The binder covers a mostly helical surface on a cell wall galactomannoprotein from Cordycipitaceae. Two stretches of the target chain form this surface, which is rich in valine, leucine, isoleucine and alanine, with polar and charged side chains alongside them.

Target sequence: MRLLGLFSVFGLLVAAKAADFQTVRDDIANISAVLQHLDTDAKGIQAGSVGIARSLQLEVDSVQVHKLLLSTTGDTKAAPPFEDHSIDVGGDFLNLQPVINGLLKTITDLQPNLKELSPVVLAILYQLKQDSDVLGKEVAGKLSADFQTVAQQVLGEIDDQFNTAITTFGGKKT

Starting minibinder, 73 residues: MTKEELLKKLFSQLGVDWSDDFYKNLAEDMNVDSKKKLISYAKEYKKEINSDPEANKEFDKELDEILEEYEKQ

In silico complex, binder last:
């Protein structure tokens, strides 16, 4: 039995496409949008029990970032090297840096408001830092050689911002 | 039930599913007091996002059972 003919027909009808640079660009844009939404939610947190209860919305929404980082890592692994598209994907990833750092600063500034939930905040920060490290290494591995020095600098700066937030909440650097 | 399993059960009541490493890290840092605070705030959060009083009573009951199990450890 030959499934190749059936696969070819469904491949055309489903318009299935293997992950490529555009898949990764779309994924990075989705990550940026969710991070900006989290930043807006974080900035709405106020002192007191109402503010702390609202902070659980932040923890719930952080799962979406975790899942997006994992799926983006998978898409990046499946994608061929970006080659001539490295400037586009690399640019998108570079533009993600101020979004990540802005959110991490917002969370760090909220430590007095969130300190009773520090264990939850720390667990989130550890997980998202790990997810970001893995994704960043996968993206860098698909960028052309010209982008490697800048990619490593960006990854180091993101790691430093995560570790600043982690130590602010009483955790240890990773 | 381990502390990790109790925390996973708690977060599934919040409608979220983290990786196993999240629960391991969280269990290492949580104690009875921080668990009580989390459960109290989860009840408040649920009431803010859901107006069904029967569902909210059931949510509170399940969280109280999780806390009771945690306190036995």
């Amino acid at each position: 039995m030959r499934l190749l003919g059936l696969f070819s027909v469904f491949g055309l009808l489903v318009a299935a496409k293997a992950a490529d640079f555009q898949t990764v660009r779309d994924d990075i844009a989705n990550i940026s949008a969710v991070l900006q939404h989290l930043d807006t939610d974080a900035k709405g947190i106020q002192a007191g029990s109402v503010g702390i209860a609202r902070s659980l919305q932040l923890e719930v929404d952080s799962v979406q970032v975790h899942k997006l980082l994992l799926s983006t890592t998978g898409d990046t692994k499946a994608a061929p090297p970006f080659e001539d598209h490295s400037i586009d994907v690399g640019g998108d990833f570079l533009n993600l840096q101020p979004v990540i750092n802005g959110l991490l600063k917002t969370i760090t500034d909220l430590q007095p408001n969130l300190k009773e939930l520090s264990p939850v905040v720390l667990a989130i920060l550890y997980q998202l830092k790990q997810d970001s490290d893995v994704l960043g290494k996968e993206v860098a591995g698909k960028l052309s050689a010209d982008f490697q020095t800048v990619a490593q600098q960006v990854l180091g700066e993101i790691d430093d911002q995560f570790n600043t937030a982690i130590t602010t909440f009483g955790g240890k650097k990773t | 039930m381990t502390k990790e399993e109790l925390l996973k059960k708690l977060f599934s009541q919040l409608g979220v599913d983290w990786s196993d490493d999240f629960y391991k890290n969280l269990a290492e840092d949580m104690n009875v007091d921080s668990k009580k605070k989390l459960i109290s705030y989860a009840k408040e959060y649920k009431k803010e996002i859901n107006s069904d009083p029967e569902a909210n009573k059931e949510f509170d009951k399940e969280l109280d059972e999780i806390l009771e199990e945690y306190e036995k450890q």

The first stretch runs from target S49 to H66, and the second from E116 to Q130. The binder's third helix lies against the first stretch and also reaches target E116, L117 and V120, while its second helix follows target P119 to Y126. Binder W18, in a loop, spans both stretches.

All structures and binding outcomes here come from computation, not from measurement. Each variant is built on the template, meaning the best design so far, and compared with it. Every swap is in the binder.

## Methionine at 14

What happens with L to M at position 14, in the first helix?

Prediction: The variant is predicted to bind worse. L14 grazes target V60, whereas methionine grazes target L56, against which binder Y41 now also rests. These small shifts do not clearly explain the loss, though branched leucine may fit the space better.

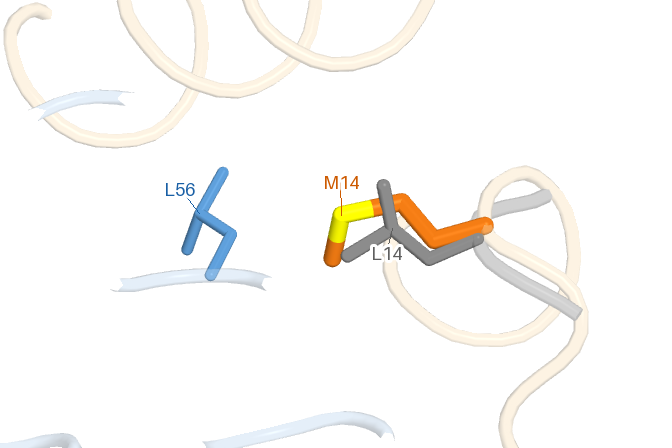
L to M at position 14 beside target L56, with the old side chain gray, the new one orange and target residues blue. Each close-up shows one of several predicted models, with close polar atoms joined by dashes; some don't hold up in repeat predictions, and the text doesn't count them.

## Phenylalanine at 48

How does the third helix take E to F at position 48?

Prediction: Predicted affinity is far lower. E48 lightly touches target V50, A53 and R54, but the ring finds no lasting partner, and binder L38 loses target L117. The glutamate's negative charge may be useful near the positive R54.

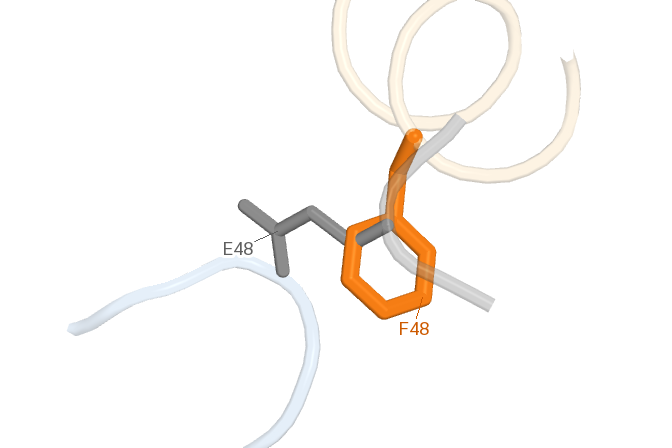
E to F at position 48, with the old binder laid onto the new pose and no target residue near enough to draw.

## Tyrosine at 16

What follows from V to Y at position 16, in the loop after the first helix?

Prediction: This variant is predicted to bind far worse. V16 nestles against target V60 and V63, a match of small nonpolar groups. With tyrosine the binder cannot be placed reliably, so crowding by the large ring is only a plausible explanation.

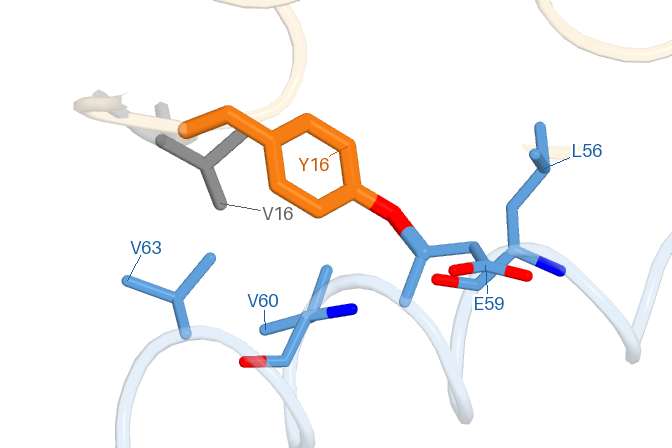
V to Y at position 16, with target L56, E59, V60 and V63.

## Positions 14, 22 and 41

What if we combine L to F at position 14, F to R at position 22 and Y to F at position 41?

Prediction: Together they give much lower predicted affinity. In the template, L14 brushes target V60, F22 lies on target A123 and I124, and Y41 hydrogen bonds to target E116. The variant has no dependable pose. Arginine brings charge to a nonpolar patch and F41 lacks the bonding hydroxyl, but no single swap can be blamed.

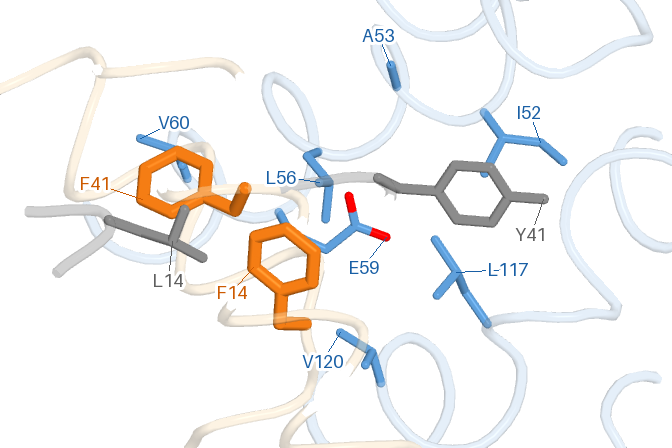
Y to F at position 41 and L to F at position 14, laid onto the template's pose, with target I52, A53, L56, E59, V60, L117 and V120.

## Leucine at 22

What does F to L at position 22 do in the second helix?

Prediction: The design is predicted to bind much worse. The ring that covers target A123 and I124 is gone, and the binder's placement becomes uncertain. Since leucine is also nonpolar, the size or flat shape of phenylalanine probably matters.

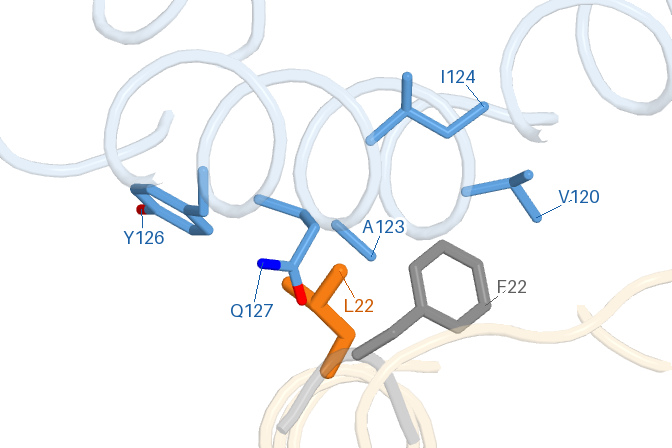
F to L at position 22, laid onto the template's pose, with target V120, A123, I124, Y126 and Q127.

## Methionine at 25

One turn along, how does N to M at position 25 fare?

Prediction: Affinity is predicted to be far lower. N25 sits against target Y126, and the methionine variant yields no trustworthy arrangement. A short polar side chain may suit this spot, although there are no reliable new contacts to confirm it.

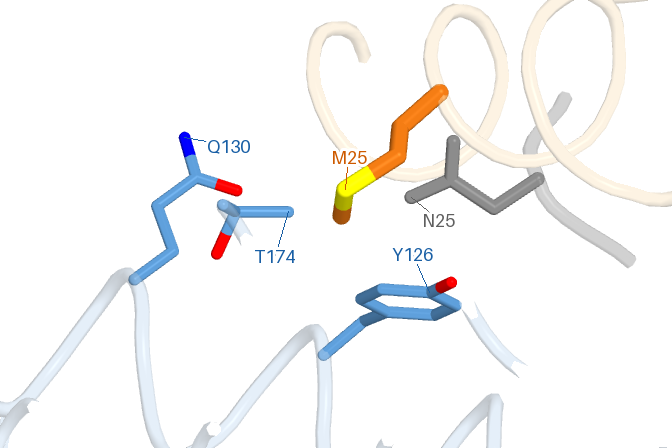
N to M at position 25, with target Y126, Q130 and T174.

## Proline at 44

What would you expect from E to P at position 44, in the third helix?

Prediction: It is predicted to bind far worse. E44 only skims target A53, yet the variant has no convincing pose. Proline lacks the backbone hydrogen that a helix needs, so it may distort the segment carrying binder Y41 and Y45.

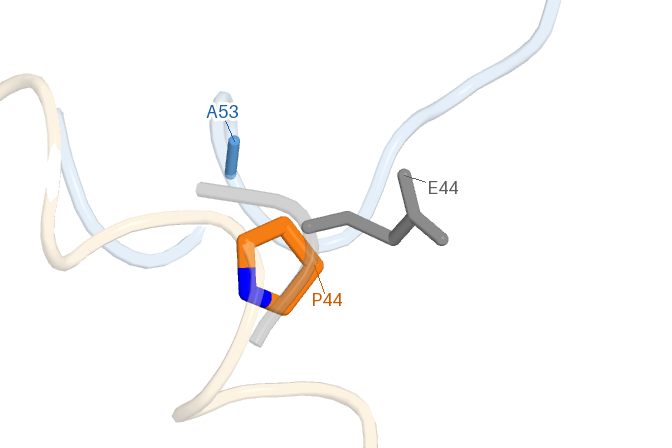
E to P at position 44, with target A53.

## Positions 16, 23 and 42

How do V to I at position 16, Y to F at position 23 and A to S at position 42 work together?

Prediction: Predicted affinity is much lower. I16 keeps target V60 but trades V63 for E59. Position 23, in the second helix, stays off the target, and position 42, in the third, still grazes target L56. Binder S34 even gains a hydrogen bond to the backbone of target E116. The shifted loop contact or altered packing within the binder could be responsible.

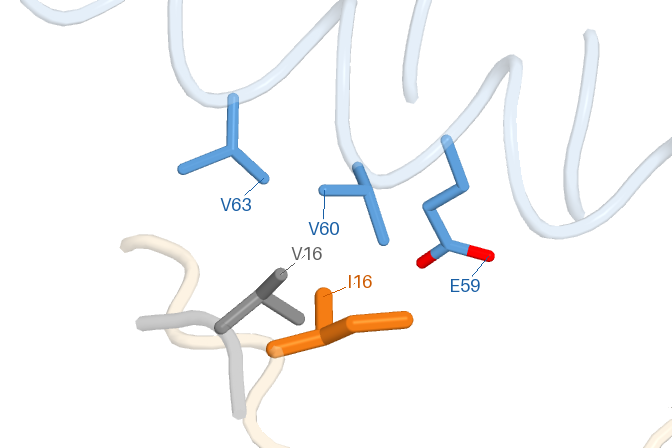
V to I at position 16, with target E59, V60 and V63.

## Glycine at 48

What comes of E to G at position 48?

Prediction: The variant is predicted to bind worse. The light contacts with target V50, A53 and R54 disappear. Glycine, like phenylalanine, removes the negative charge near R54, which supports the idea that this charge helps. It may also loosen the helix.

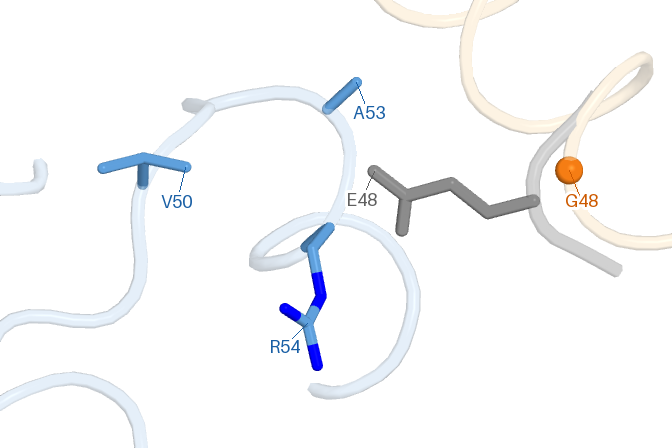
E to G at position 48, with target V50, A53 and R54.

## Proline at 17

How does the loop respond to D to P at position 17?

Prediction: The swap leaves predicted affinity far lower. D17 brushes target V63 and K67, while proline keeps only V63. Losing an attraction to the lysine may matter, as may constraining the backbone next to binder W18.

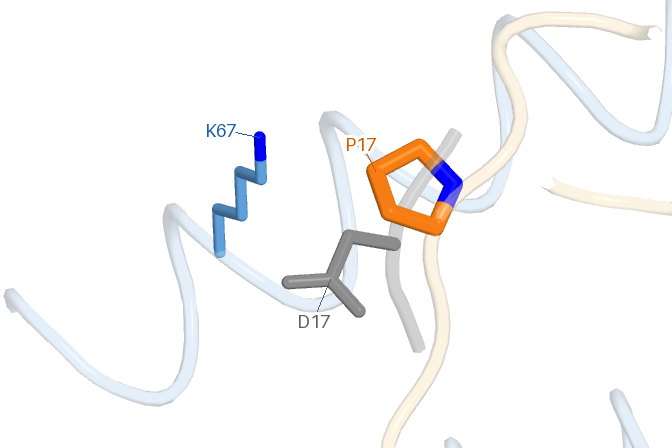
D to P at position 17, with target K67.

## Phenylalanine at 70

What about Y to F at position 70, in the fourth helix?

Prediction: This variant is predicted to bind better, and it becomes the template. Neither ring has a stable contact with the target, and binder L38 loses target L117, so the contacts do not explain the gain. Removing the hydroxyl might improve the binder's own packing.

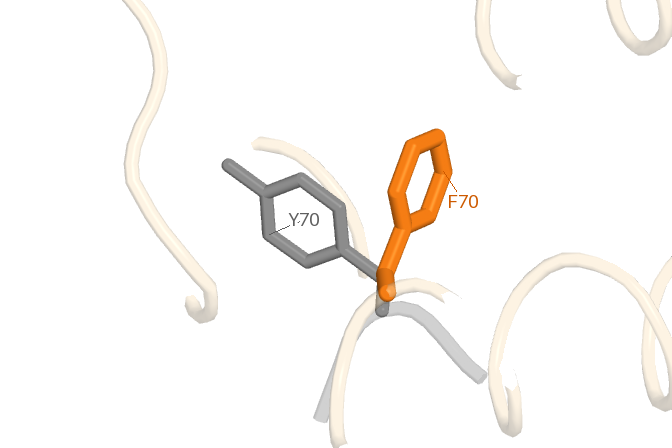
Y to F at position 70, with no target residue near enough to draw.

## Aspartate at 14

With F70 in place, what does L to D at position 14 do?

Prediction: Predicted affinity is far lower. In this template leucine lightly touches target L56 and V60. Aspartate instead puts a negative charge close to target E59, and the two probably repel. Binder F11 and W18 gain contacts with E59, evidently without making up the loss.

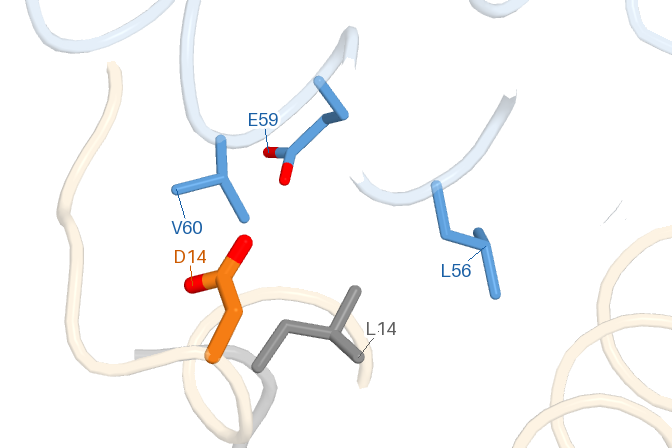
L to D at position 14, with target L56, E59 and V60.

## Phenylalanine at 21

Where does D to F at position 21, early in the second helix, lead?

Prediction: Predicted affinity is higher, and F21 joins F70 in the template. Aspartate only just reaches target Q127 and Q130, whereas phenylalanine lies against both and against Y126. A broad ring can cover glutamine side chains as well as an aromatic neighbor, which likely helps here. Elsewhere, binder Y41 settles against target S49, and binder E48 forms a salt bridge with target R54.

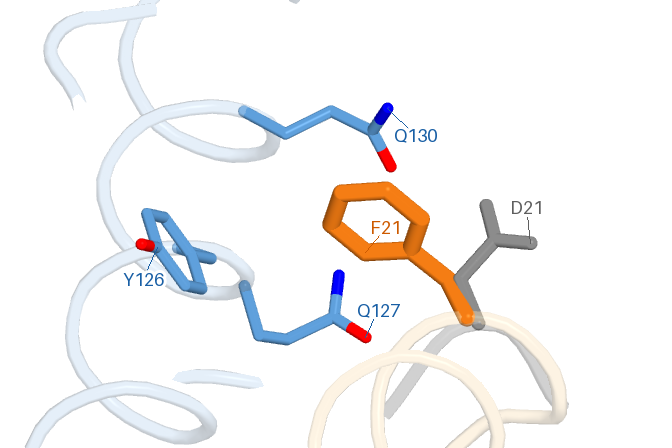
D to F at position 21, with target Y126, Q127 and Q130.

## Lysine at 14

What does a positive charge bring, with L to K at position 14?

Prediction: The design is predicted to bind far worse. Leucine's slight contact with target V60 goes, and lysine forms no lasting contact, even with target E59. Methionine and both charges all fare worse, suggesting that leucine's nonpolar shape matters, perhaps by supporting the binder's fold.

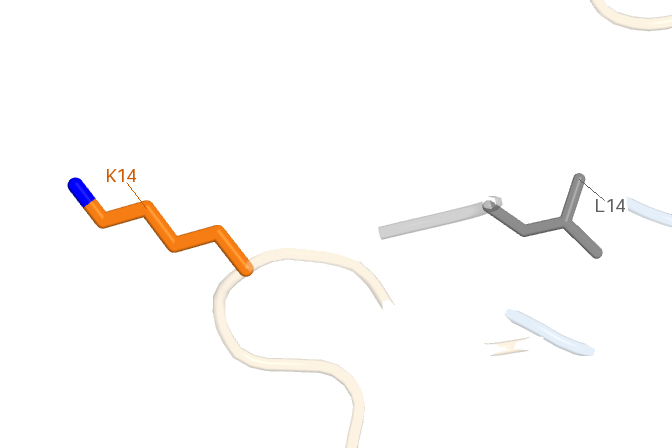
L to K at position 14, with the old binder laid onto the new pose and no target residue near enough to draw.

## Asparagine at 45

How does Y to N at position 45, in the third helix, turn out?

Prediction: It is predicted to bind worse. Y45 covers target A53, L56 and Q57 and hydrogen bonds to Q57, while the smaller asparagine meets only target I52. Binder F11 and L38 also lose target V120, and binder Y41 loses target S49. The tyrosine may therefore help seat the wider interface.

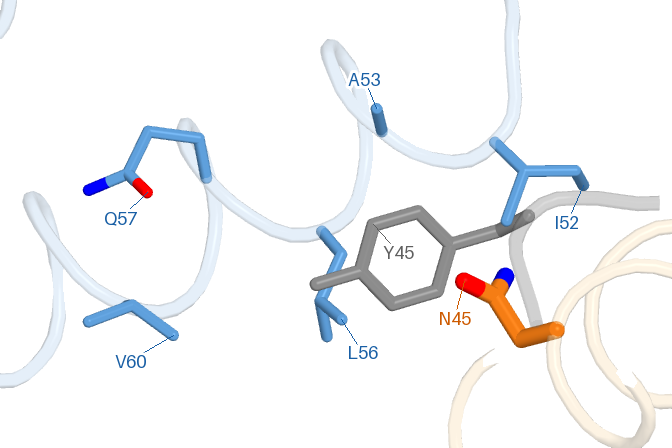
Y to N at position 45, with target I52, A53, L56, Q57 and V60.

## Glutamate at 37

In the same helix, what is the effect of K to E at position 37?

Prediction: Predicted affinity is lower. K37 makes a salt bridge with target E116. Glutamate lies against target E116 and L117 but cannot form that bridge, the likely cause of the loss. Binder D33 also comes near the like charge of E116. Binder V16 and W18 gain target E59, but binder L26 loses target A123, and D29 and M30 leave target P119.

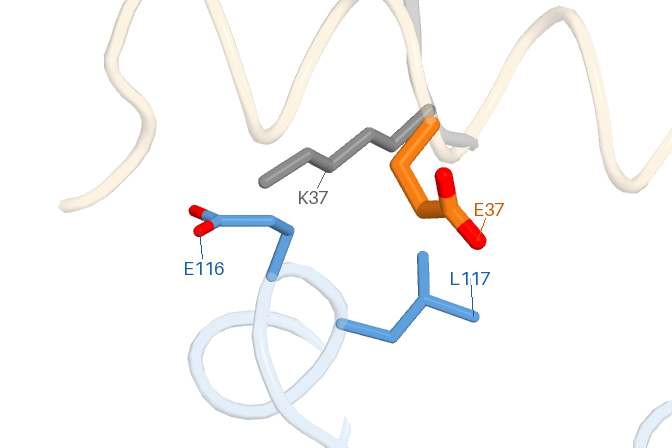
K to E at position 37, with target E116 and L117.

## Positions 16, 34 and 38

What results from V to L at position 16, S to I at position 34 and L to H at position 38?

Prediction: The combination is predicted to bind much worse. L16 adds target E59 to V60 and V63, and I34 rests on target P119, which serine only grazes. H38 gives up leucine's contacts with target L117 and V120 to hydrogen bond with E59. Binder F11, M30 and Y41 lose contacts too. Poorer nonpolar packing may be the cause, but the swaps' effects cannot be separated.

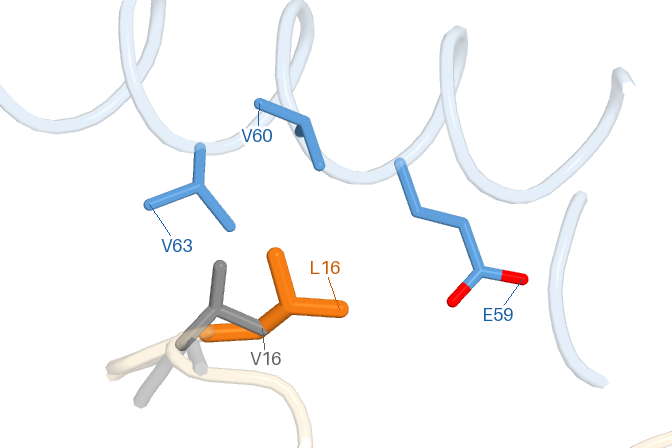
V to L at position 16, with target E59, V60 and V63.

## Positions 32, 40 and 44

What do V to L at position 32, S to K at position 40 and E to I at position 44 do in the third helix?

Prediction: This variant is predicted to bind better, and all three swaps are kept. I44 sits against target V50 and A53, where glutamate only skims A53. K40 newly brushes target S49, and position 32 stays off the target. Binder Y41 adds packing against target E116, as binder E48 does against target V50. Isoleucine on a nonpolar patch is a plausible reason, though no variant tests it alone.

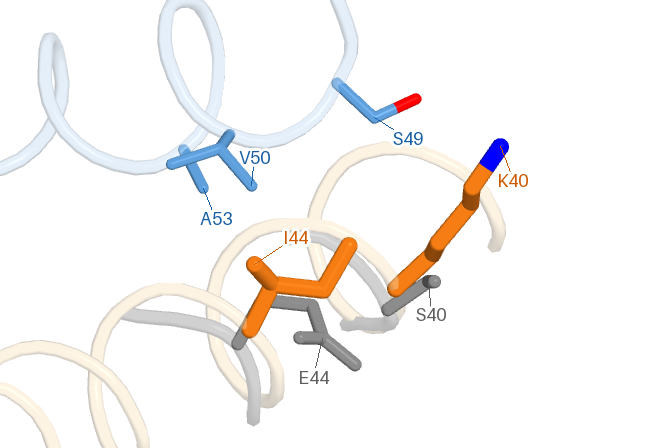
E to I at position 44 and S to K at position 40, with target S49, V50 and A53.

## What the target favors

The best design carries F21, L32, K40, I44 and F70. It is predicted to bind far better than the starting design, and its interface is modelled with confidence.

Final sequence: MTKEELLKKLFSQLGVDWSDFFYKNLAEDMNLDSKKKLIKYAKIYKKEINSDPEANKEFDKELDEILEEFEKQ

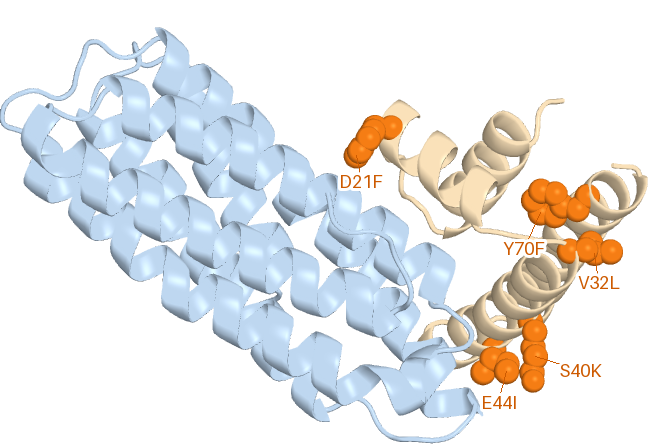
The whole final complex, with the target pale blue, the binder pale orange and side chains that differ from the start as orange spheres.

The predictions favor well-fitted nonpolar side chains on the target's hydrophobic patches: a compact V16 on target V60 and V63, an aromatic F22 on target A123 and I124, and F11, L26 and L38 around target V120. Binder W18 spans both stretches, though no variant replaces it. Extending the coverage is favored too, with F21 by target Y126, Q127 and Q130, and possibly I44 by target V50 and A53.

The favored polar groups have specific partners. Binder Y45 and Y41 combine ring packing with hydrogen bonds to target Q57 and E116 respectively, while binder K37 and E48 pair with the opposite charges of target E116 and R54. Binder L14, D17 and N25 are worth keeping despite their modest contacts.

The predictions argue against proline at binder position 17 or 44, either charge at 14, a bulky ring at 16, smaller side chains in place of the rings at 22 and 45, and loss of the complementary charges at 37 and 48.